# Designing a minibinder for ribosome hibernation promoting factor

How can a small protein cover an exposed nonpolar patch while satisfying the polar groups around it? That is the problem at this site on the gammaproteobacterial ribosome hibernation promoting factor. Leucine, valine, methionine and tyrosine side chains lie among acidic residues, amides and open loop backbone, and any polar group that a binder buries needs a partner to replace water.

Target sequence, possibly one domain of the protein: MQLALSGHHVDITDSLREYTTTKFNKIKRHFDKVIDVHVILSVEKLEQKAEATIQLNGTRIFAEDTQENMYAAIDTLVDKLDRQVVKHKEKTSSHR

Starting binder, 86 residues: MKVELLARFTKRGLTIYVREKDEDTALLINIAGDFSEEEKRAVRREIRRRARELGEDEFEAFLDRLDSRMKAIRPDFGMMVLRVRQ

All structures here are models, and their consequences for binding are computed estimates that no experiment has checked. The binder faces the target mainly with four strands and their adjoining loops. Each variant is compared with the template, meaning the best design so far, and every change is in the binder.

## 1. Asp24→Glu and Ala26→Pro

Predicted binding is sharply reduced with Asp24→Glu and Ala26→Pro. Both sit in a loop without lasting contact with the target, and the variant cannot be placed reliably. A longer acid or a restrictive proline might disturb the loop, but the interface offers no explanation.

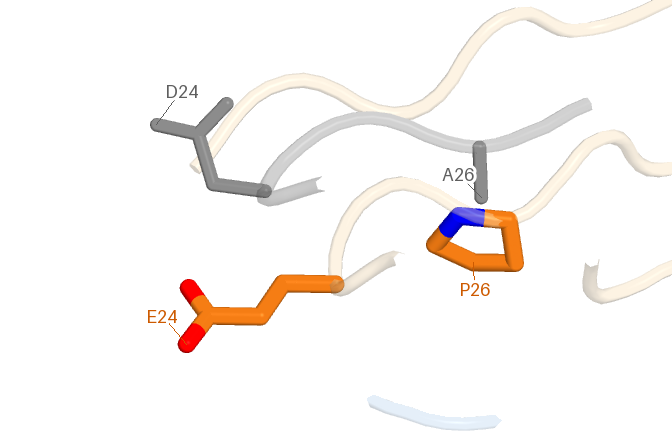
Asp24→Glu and Ala26→Pro, with old side chains gray and new ones orange; target residues, blue in close-ups, are too distant to appear here. In every panel, a dashed line is a polar contact in that particular model; the description keeps to bonds found in a majority of the models.

## 2. Thr15→Ser and Ile31→Val

Combining Thr15→Ser with Ile31→Val gives a variant that underperforms in silico. Thr15, on the second strand, rests against target Glu68 and hydrogen bonds to its backbone and to Asn69. Ile31, on the third strand, only grazes Asn69. Each change removes a methyl group, which could loosen the fit or the sheet, but the new binding geometry is uncertain and neither can be singled out.

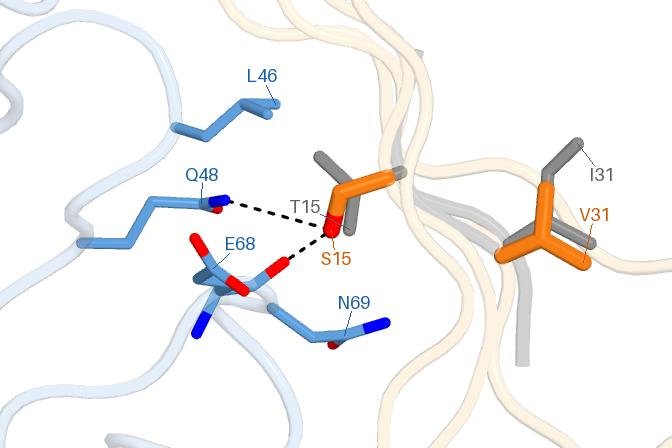
Thr15→Ser and Ile31→Val near target Glu68 and Asn69.

## 3. Thr15→Ser and Asn30→Thr

With Thr15→Ser and Asn30→Thr, predicted binding is greatly reduced. Asn30, on the third strand, hydrogen bonds to target Gln48 and the Met70 backbone while lying against Asn69 and Tyr71. An amide has separate donor and acceptor groups, and threonine's shorter side chain may be unable to span the same partners. That remains an inference, since no dependable pose emerges.

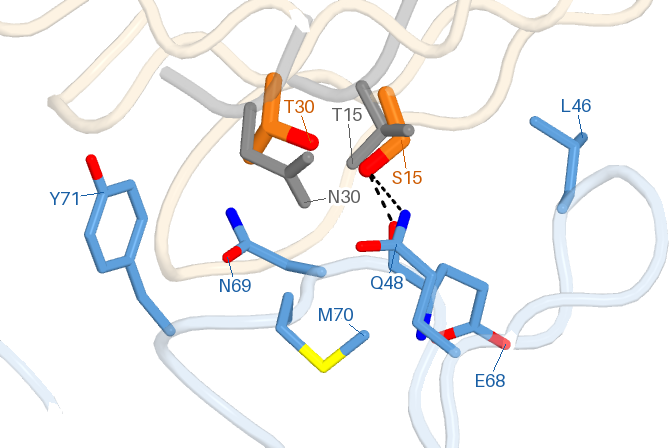
Asn30→Thr and Thr15→Ser beside target Gln48, Glu68, Asn69, Met70 and Tyr71.

## 4. Leu6→Val and Leu28→Lys

The pair Leu6→Val and Leu28→Lys underperforms badly in silico. In the template, Leu6 on the first strand touches target Lys45, and Leu28 on the third covers Val43 and Gln48. Valine has less reach, and lysine brings a charge to a partly nonpolar surface. Either could explain why the model finds no convincing complex.

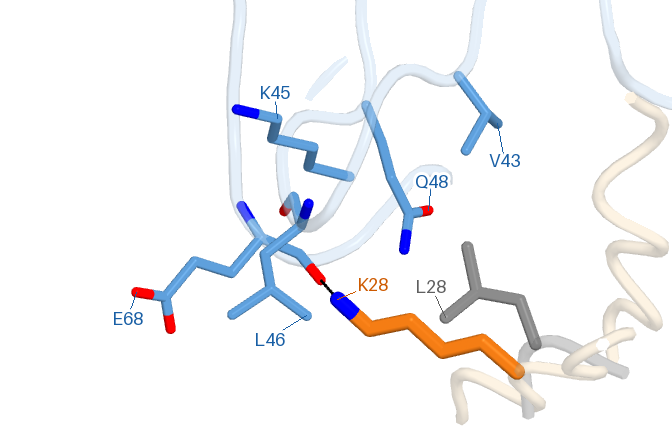
Leu28→Lys with target Val43, Lys45, Leu46 and Gln48.

## 5. Arg12→Ala and Ile31→Trp

Arg12→Ala and Ile31→Trp leave predicted binding essentially unchanged. From its loop, Arg12 forms a salt bridge with target Asp75, hydrogen bonds to Tyr19 and touches Asn69 and Ala72. Alanine keeps only the Asn69 contact, while Trp31 hydrogen bonds to Asn69 through its own backbone. Gain may offset loss, or the salt bridge may contribute little, as is common in exposed positions. The template stays.

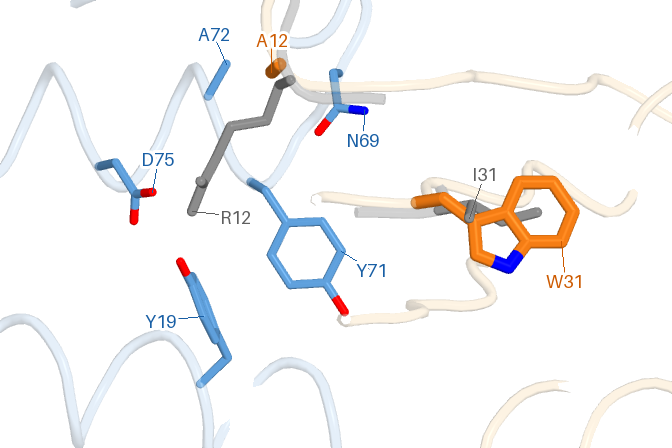
Arg12→Ala and Ile31→Trp near target Tyr19, Asn69, Ala72 and Asp75.

## 6. Thr15→Asp and Arg85→Glu

Introducing Thr15→Asp and Arg85→Glu reduces predicted binding. Thr15 hydrogen bonds at target Glu68 and Asn69. Arg85, in the binder's tail, pairs its backbone with target His9 and forms a salt bridge with Asp11. Both changes therefore put an acid beside an acid. Repulsion is a plausible cause, although the resulting pose is too uncertain to show it.

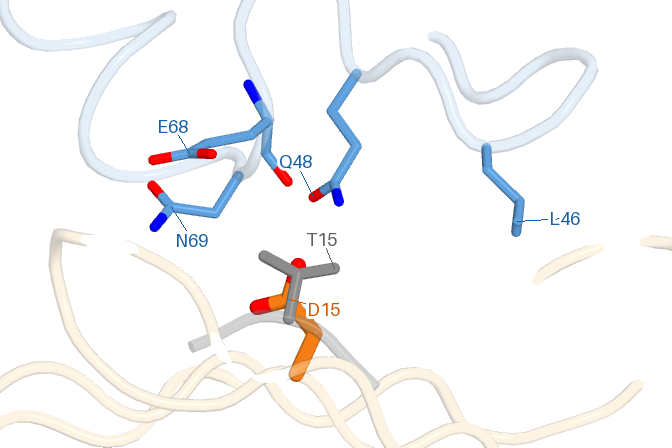
Thr15→Asp beside target Glu68 and Asn69.

## 7. Thr15→Ser and Arg19→Lys

The variant carrying Thr15→Ser and Arg19→Lys underperforms in silico, and its placement is unreliable. Both changes are on the second strand. Serine preserves the hydroxyl facing target Glu68 and Asn69, and lysine preserves the charge at a position with no persistent target contact. The contacts do not account for the decline.

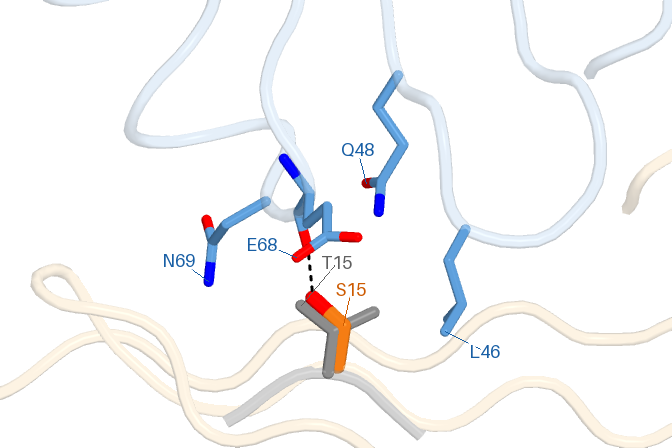
Thr15→Ser with target Leu46, Gln48, Glu68 and Asn69.

## 8. Leu6→Ile and Ala32→Pro

Predicted binding is reduced by Leu6→Ile together with Ala32→Pro. Leu6 meets target Lys45, and Ala32, on the third strand, meets Tyr71. Isoleucine merely moves a branch, whereas proline removes a backbone NH and often distorts a strand. Proline is thus the likelier suspect, though the changes are not separated and the pose is doubtful.

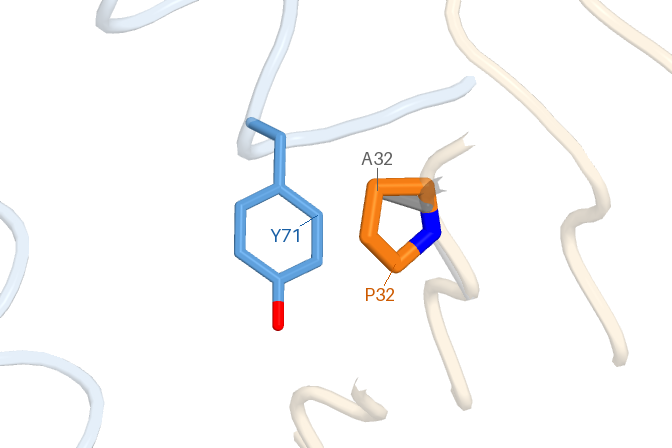
Ala32→Pro next to target Tyr71.

## 9. Met79→Leu and Val81→Ile

Met79→Leu with Val81→Ile performs on a par with the template in silico. On the fourth strand, residue 79 hydrogen bonds to target Tyr71 through its backbone, which leucine does equally well. Residue 81 only brushes target Thr13 in either form. Binder Val84 loses contact with target Val10, with no evident net cost. These positions appear to tolerate similar nonpolar side chains, and the template is retained.

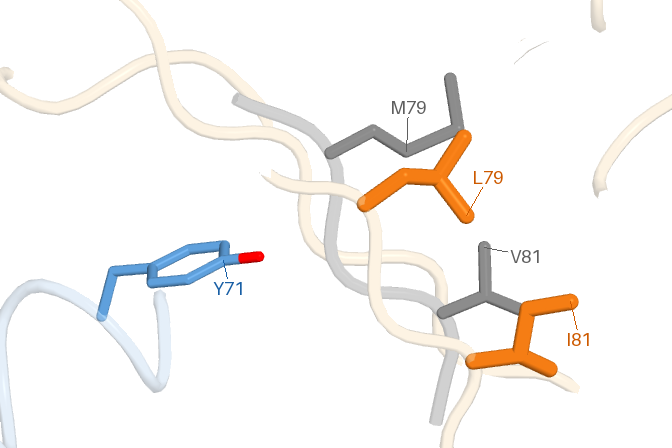
Met79→Leu and Val81→Ile near target Tyr71.

## 10. Ala32→Met and Met80→Asn

With Ala32→Met and Met80→Asn, the design underperforms in silico and has no well-defined pose. Ala32 touches target Tyr71. Met80, on the fourth strand, nestles among target Leu16, Tyr19, Met70 and Tyr71, where a flexible nonpolar chain fits well. A short amide would probably underfill this patch and pay for shedding water, although added bulk at position 32 could contribute too.

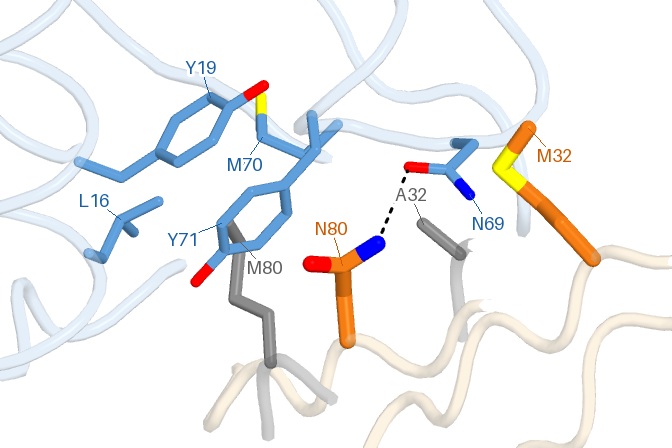
Met80→Asn and Ala32→Met against target Leu16, Tyr19, Met70 and Tyr71.

## 11. Met1→Gly and Thr15→Ser

Met1→Gly and Thr15→Ser greatly improve predicted binding. The N-terminal residue makes no lasting target contact before or after. Ser15 gives up threonine's packing against target Glu68 but keeps the hydrogen bonds to the Glu68 backbone and Asn69. Elsewhere, binder Leu6 gains contact with target Leu46, and binder Asn30 settles against Met70.

A smaller side chain might let the sheet sit closer. Yet Ser15 also occurs in variants 2, 3 and 7, which underperform, so its effect evidently depends on the accompanying change, and it cannot take the credit alone. Gly1 and Ser15 both enter the template.

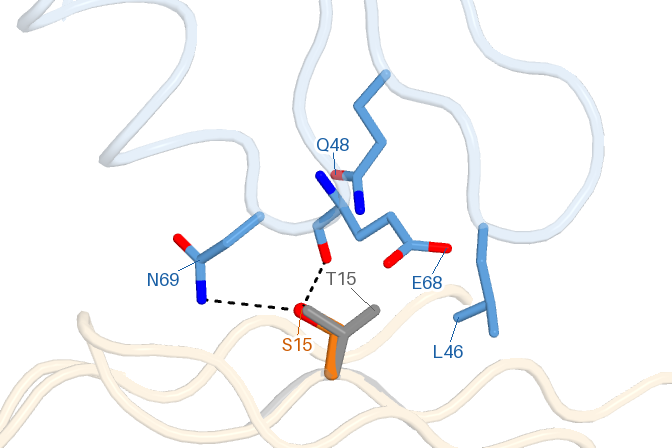
Thr15→Ser facing target Glu68 and Asn69.

## 12. Arg8→Tyr and Met79→Arg

Arg8→Tyr plus Met79→Arg underperforms the new template by a wide margin in silico. Arg8, on the first strand, lies along target Leu46 and forms a salt bridge with Glu68, which tyrosine cannot do. The backbone bond from residue 79 to target Tyr71 is possible for arginine in principle, but its charge may disturb the surroundings. Without a trustworthy pose, both explanations stay open.

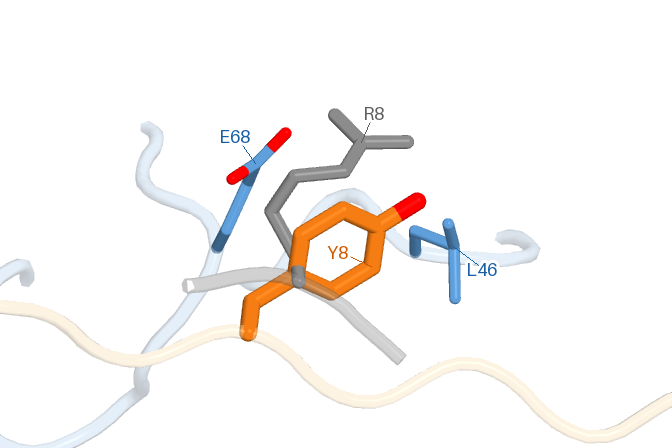
Arg8→Tyr near target Leu46 and Glu68.

## 13. Glu4→Ala and Ala7→Met

A large reduction in predicted binding follows Glu4→Ala and Ala7→Met. Both lie on the first strand. Glu4 forms a salt bridge with target Lys45, and alanine loses that contact entirely. Residue 7 just skims target Leu46 at either size. The missing charge pair is the visible difference, though methionine could also strain the binder's own packing.

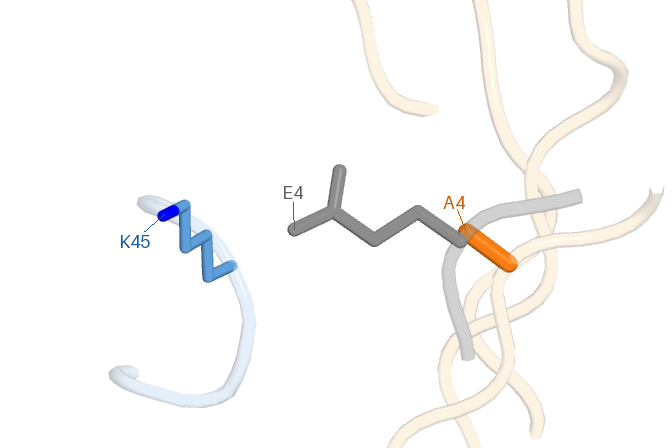
Glu4→Ala opposite target Lys45.

## 14. Ala32→Gln and Arg83→Val

The combination of Ala32→Gln and Arg83→Val strongly underperforms in silico. Gln32 still touches target Tyr71, and Val83, on the fourth strand, keeps the backbone pairing and packing with Asp11. Binder Arg85 even adds a backbone hydrogen bond to target His9. However, binder Ser15 loses its bond to Asn69, and Asn30 its packing against Met70. The central interface may have shifted, and removing a positive charge near Asp11 may also matter.

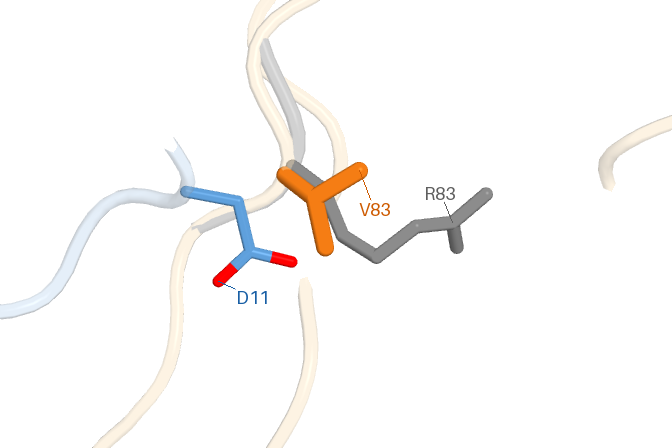
Arg83→Val beside target Asp11.

## 15. Ala26→Pro and Ala32→Lys

With Ala26→Pro and Ala32→Lys, the variant outperforms the template in silico. Pro26 stays clear of the target, and Lys32 keeps the contact with target Tyr71. Binder Arg85 now lies against target Asp11, while Leu6 leaves Lys45 and Leu46.

Lysine's methylene groups can lie along an aromatic ring with the charge left in water, and proline may stiffen its loop. Neither idea is established: the long side chains methionine and glutamine at position 32, and Pro26 itself, all occur in poorer variants with other partners. Both changes are carried forward.

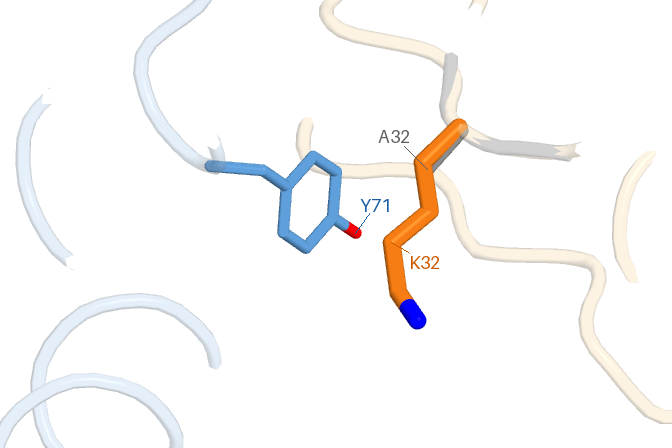
Ala32→Lys alongside target Tyr71.

## 16. Thr10→Asp and Leu27→His

Predicted binding falls steeply with Thr10→Asp and Leu27→His. In this template, loop residue Thr10 lightly touches target Glu68 and Asn69, and aspartate brushes only Asn69, perhaps repelled by Glu68. Residue 27, on the third strand, stays off the target. Losses extend to the binder's Arg12 salt bridge with Asp75, Asn30 packing against Met70 and Ile31 backbone bond to Asn69, suggesting a wider displacement.

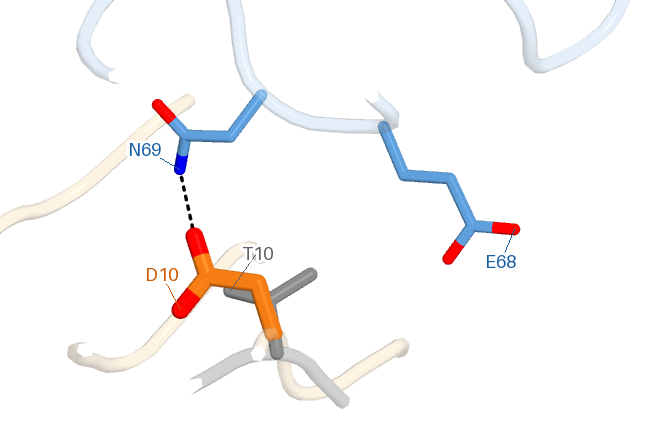
Thr10→Asp near target Glu68 and Asn69.

## 17. Leu27→His and Glu46→Phe

Leu27→His paired with Glu46→Phe underperforms markedly in silico. Neither position, the latter in the binder's first helix, holds a contact with the target before or after. Even so, binder Asn30 loses its packing against target Met70, and binder Lys32 gains a hydrogen bond to Tyr19 while approaching the like charge of target Lys23. The effect is presumably indirect, transmitted through the binder's fold.

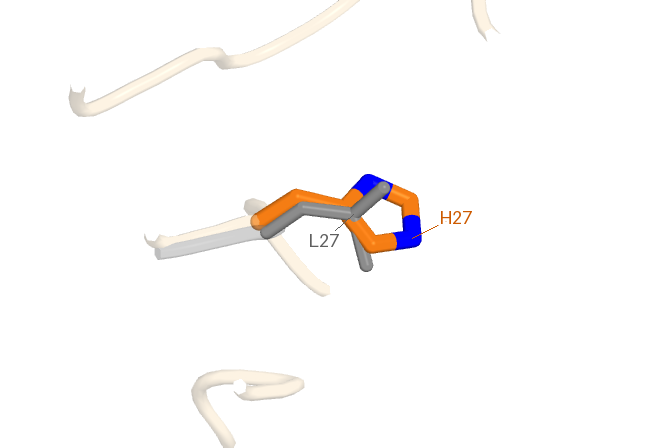
Leu27→His, with no target residue near enough to draw.

## 18. Leu27→His and Lys32→Pro

Leu27→His and Lys32→Pro severely reduce predicted binding, and the pose becomes uncertain. Proline replaces the lysine lying against target Tyr71 and may distort the strand, as suspected in variant 8. Every His27 variant fares much worse, hinting that leucine supports the fold, although histidine is never tried alone.

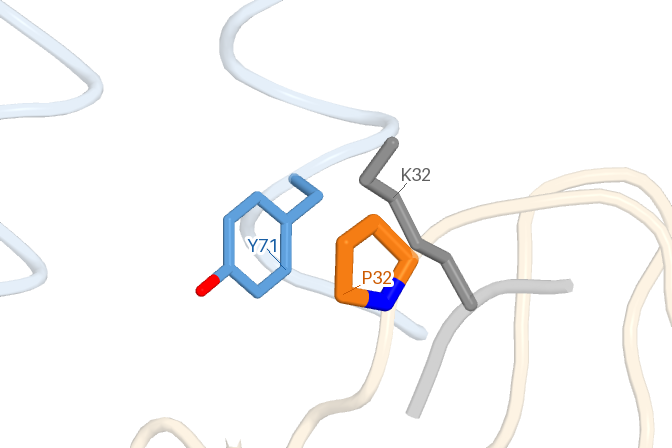
Lys32→Pro beside target Tyr71.

## What this target wants from a binder

The best design is variant 15, carrying Met1→Gly, Thr15→Ser, Ala26→Pro and Ala32→Lys. Its modeled interface is confident, and it far outperforms the starting binder in silico.

Final sequence: GKVELLARFTKRGLSIYVREKDEDTPLLINIKGDFSEEEKRAVRREIRRRARELGEDEFEAFLDRLDSRMKAIRPDFGMMVLRVRQ

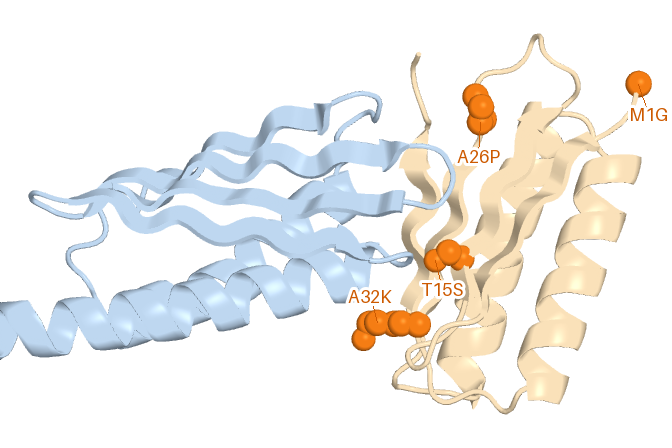
The final complex, with the target pale blue, the binder pale orange and side chains that differ from the start as orange spheres.

The predictions favor nonpolar side chains over the target's nonpolar patches. Binder Met80 and Leu82 cover the surface formed by target Val10, Leu16, Tyr19, Met70 and Tyr71. Binder Leu28 and Val84 meet target Val43, and Tyr17 meets Lys45 and Leu46.

At the polar center, the models favor a small hydroxyl at binder position 15 for target Glu68 and Asn69, and an amide at position 30 for Gln48 and the Met70 backbone. Asn30 also lies against Met70, a contact lost in several much poorer variants. Lysine is suited to position 32, beside target Tyr71, at least together with Pro26. Positions 31, 79, 83 and 85 supply backbone hydrogen bonds.

Around the rim, the favored charges complement the target's: binder Arg8 for Glu68, Arg85 for Asp11 and Arg12 for Asp75, though Arg12 appears replaceable alongside Trp31. Keeping Glu4, near target Lys45, also looks prudent.

The predictions disfavor acids at binder positions 10, 15 and 85, polar replacements for Leu27, Leu28 and Met80, and proline at position 32. Because every variant combines changes, these preferences are inferences about each position in its context.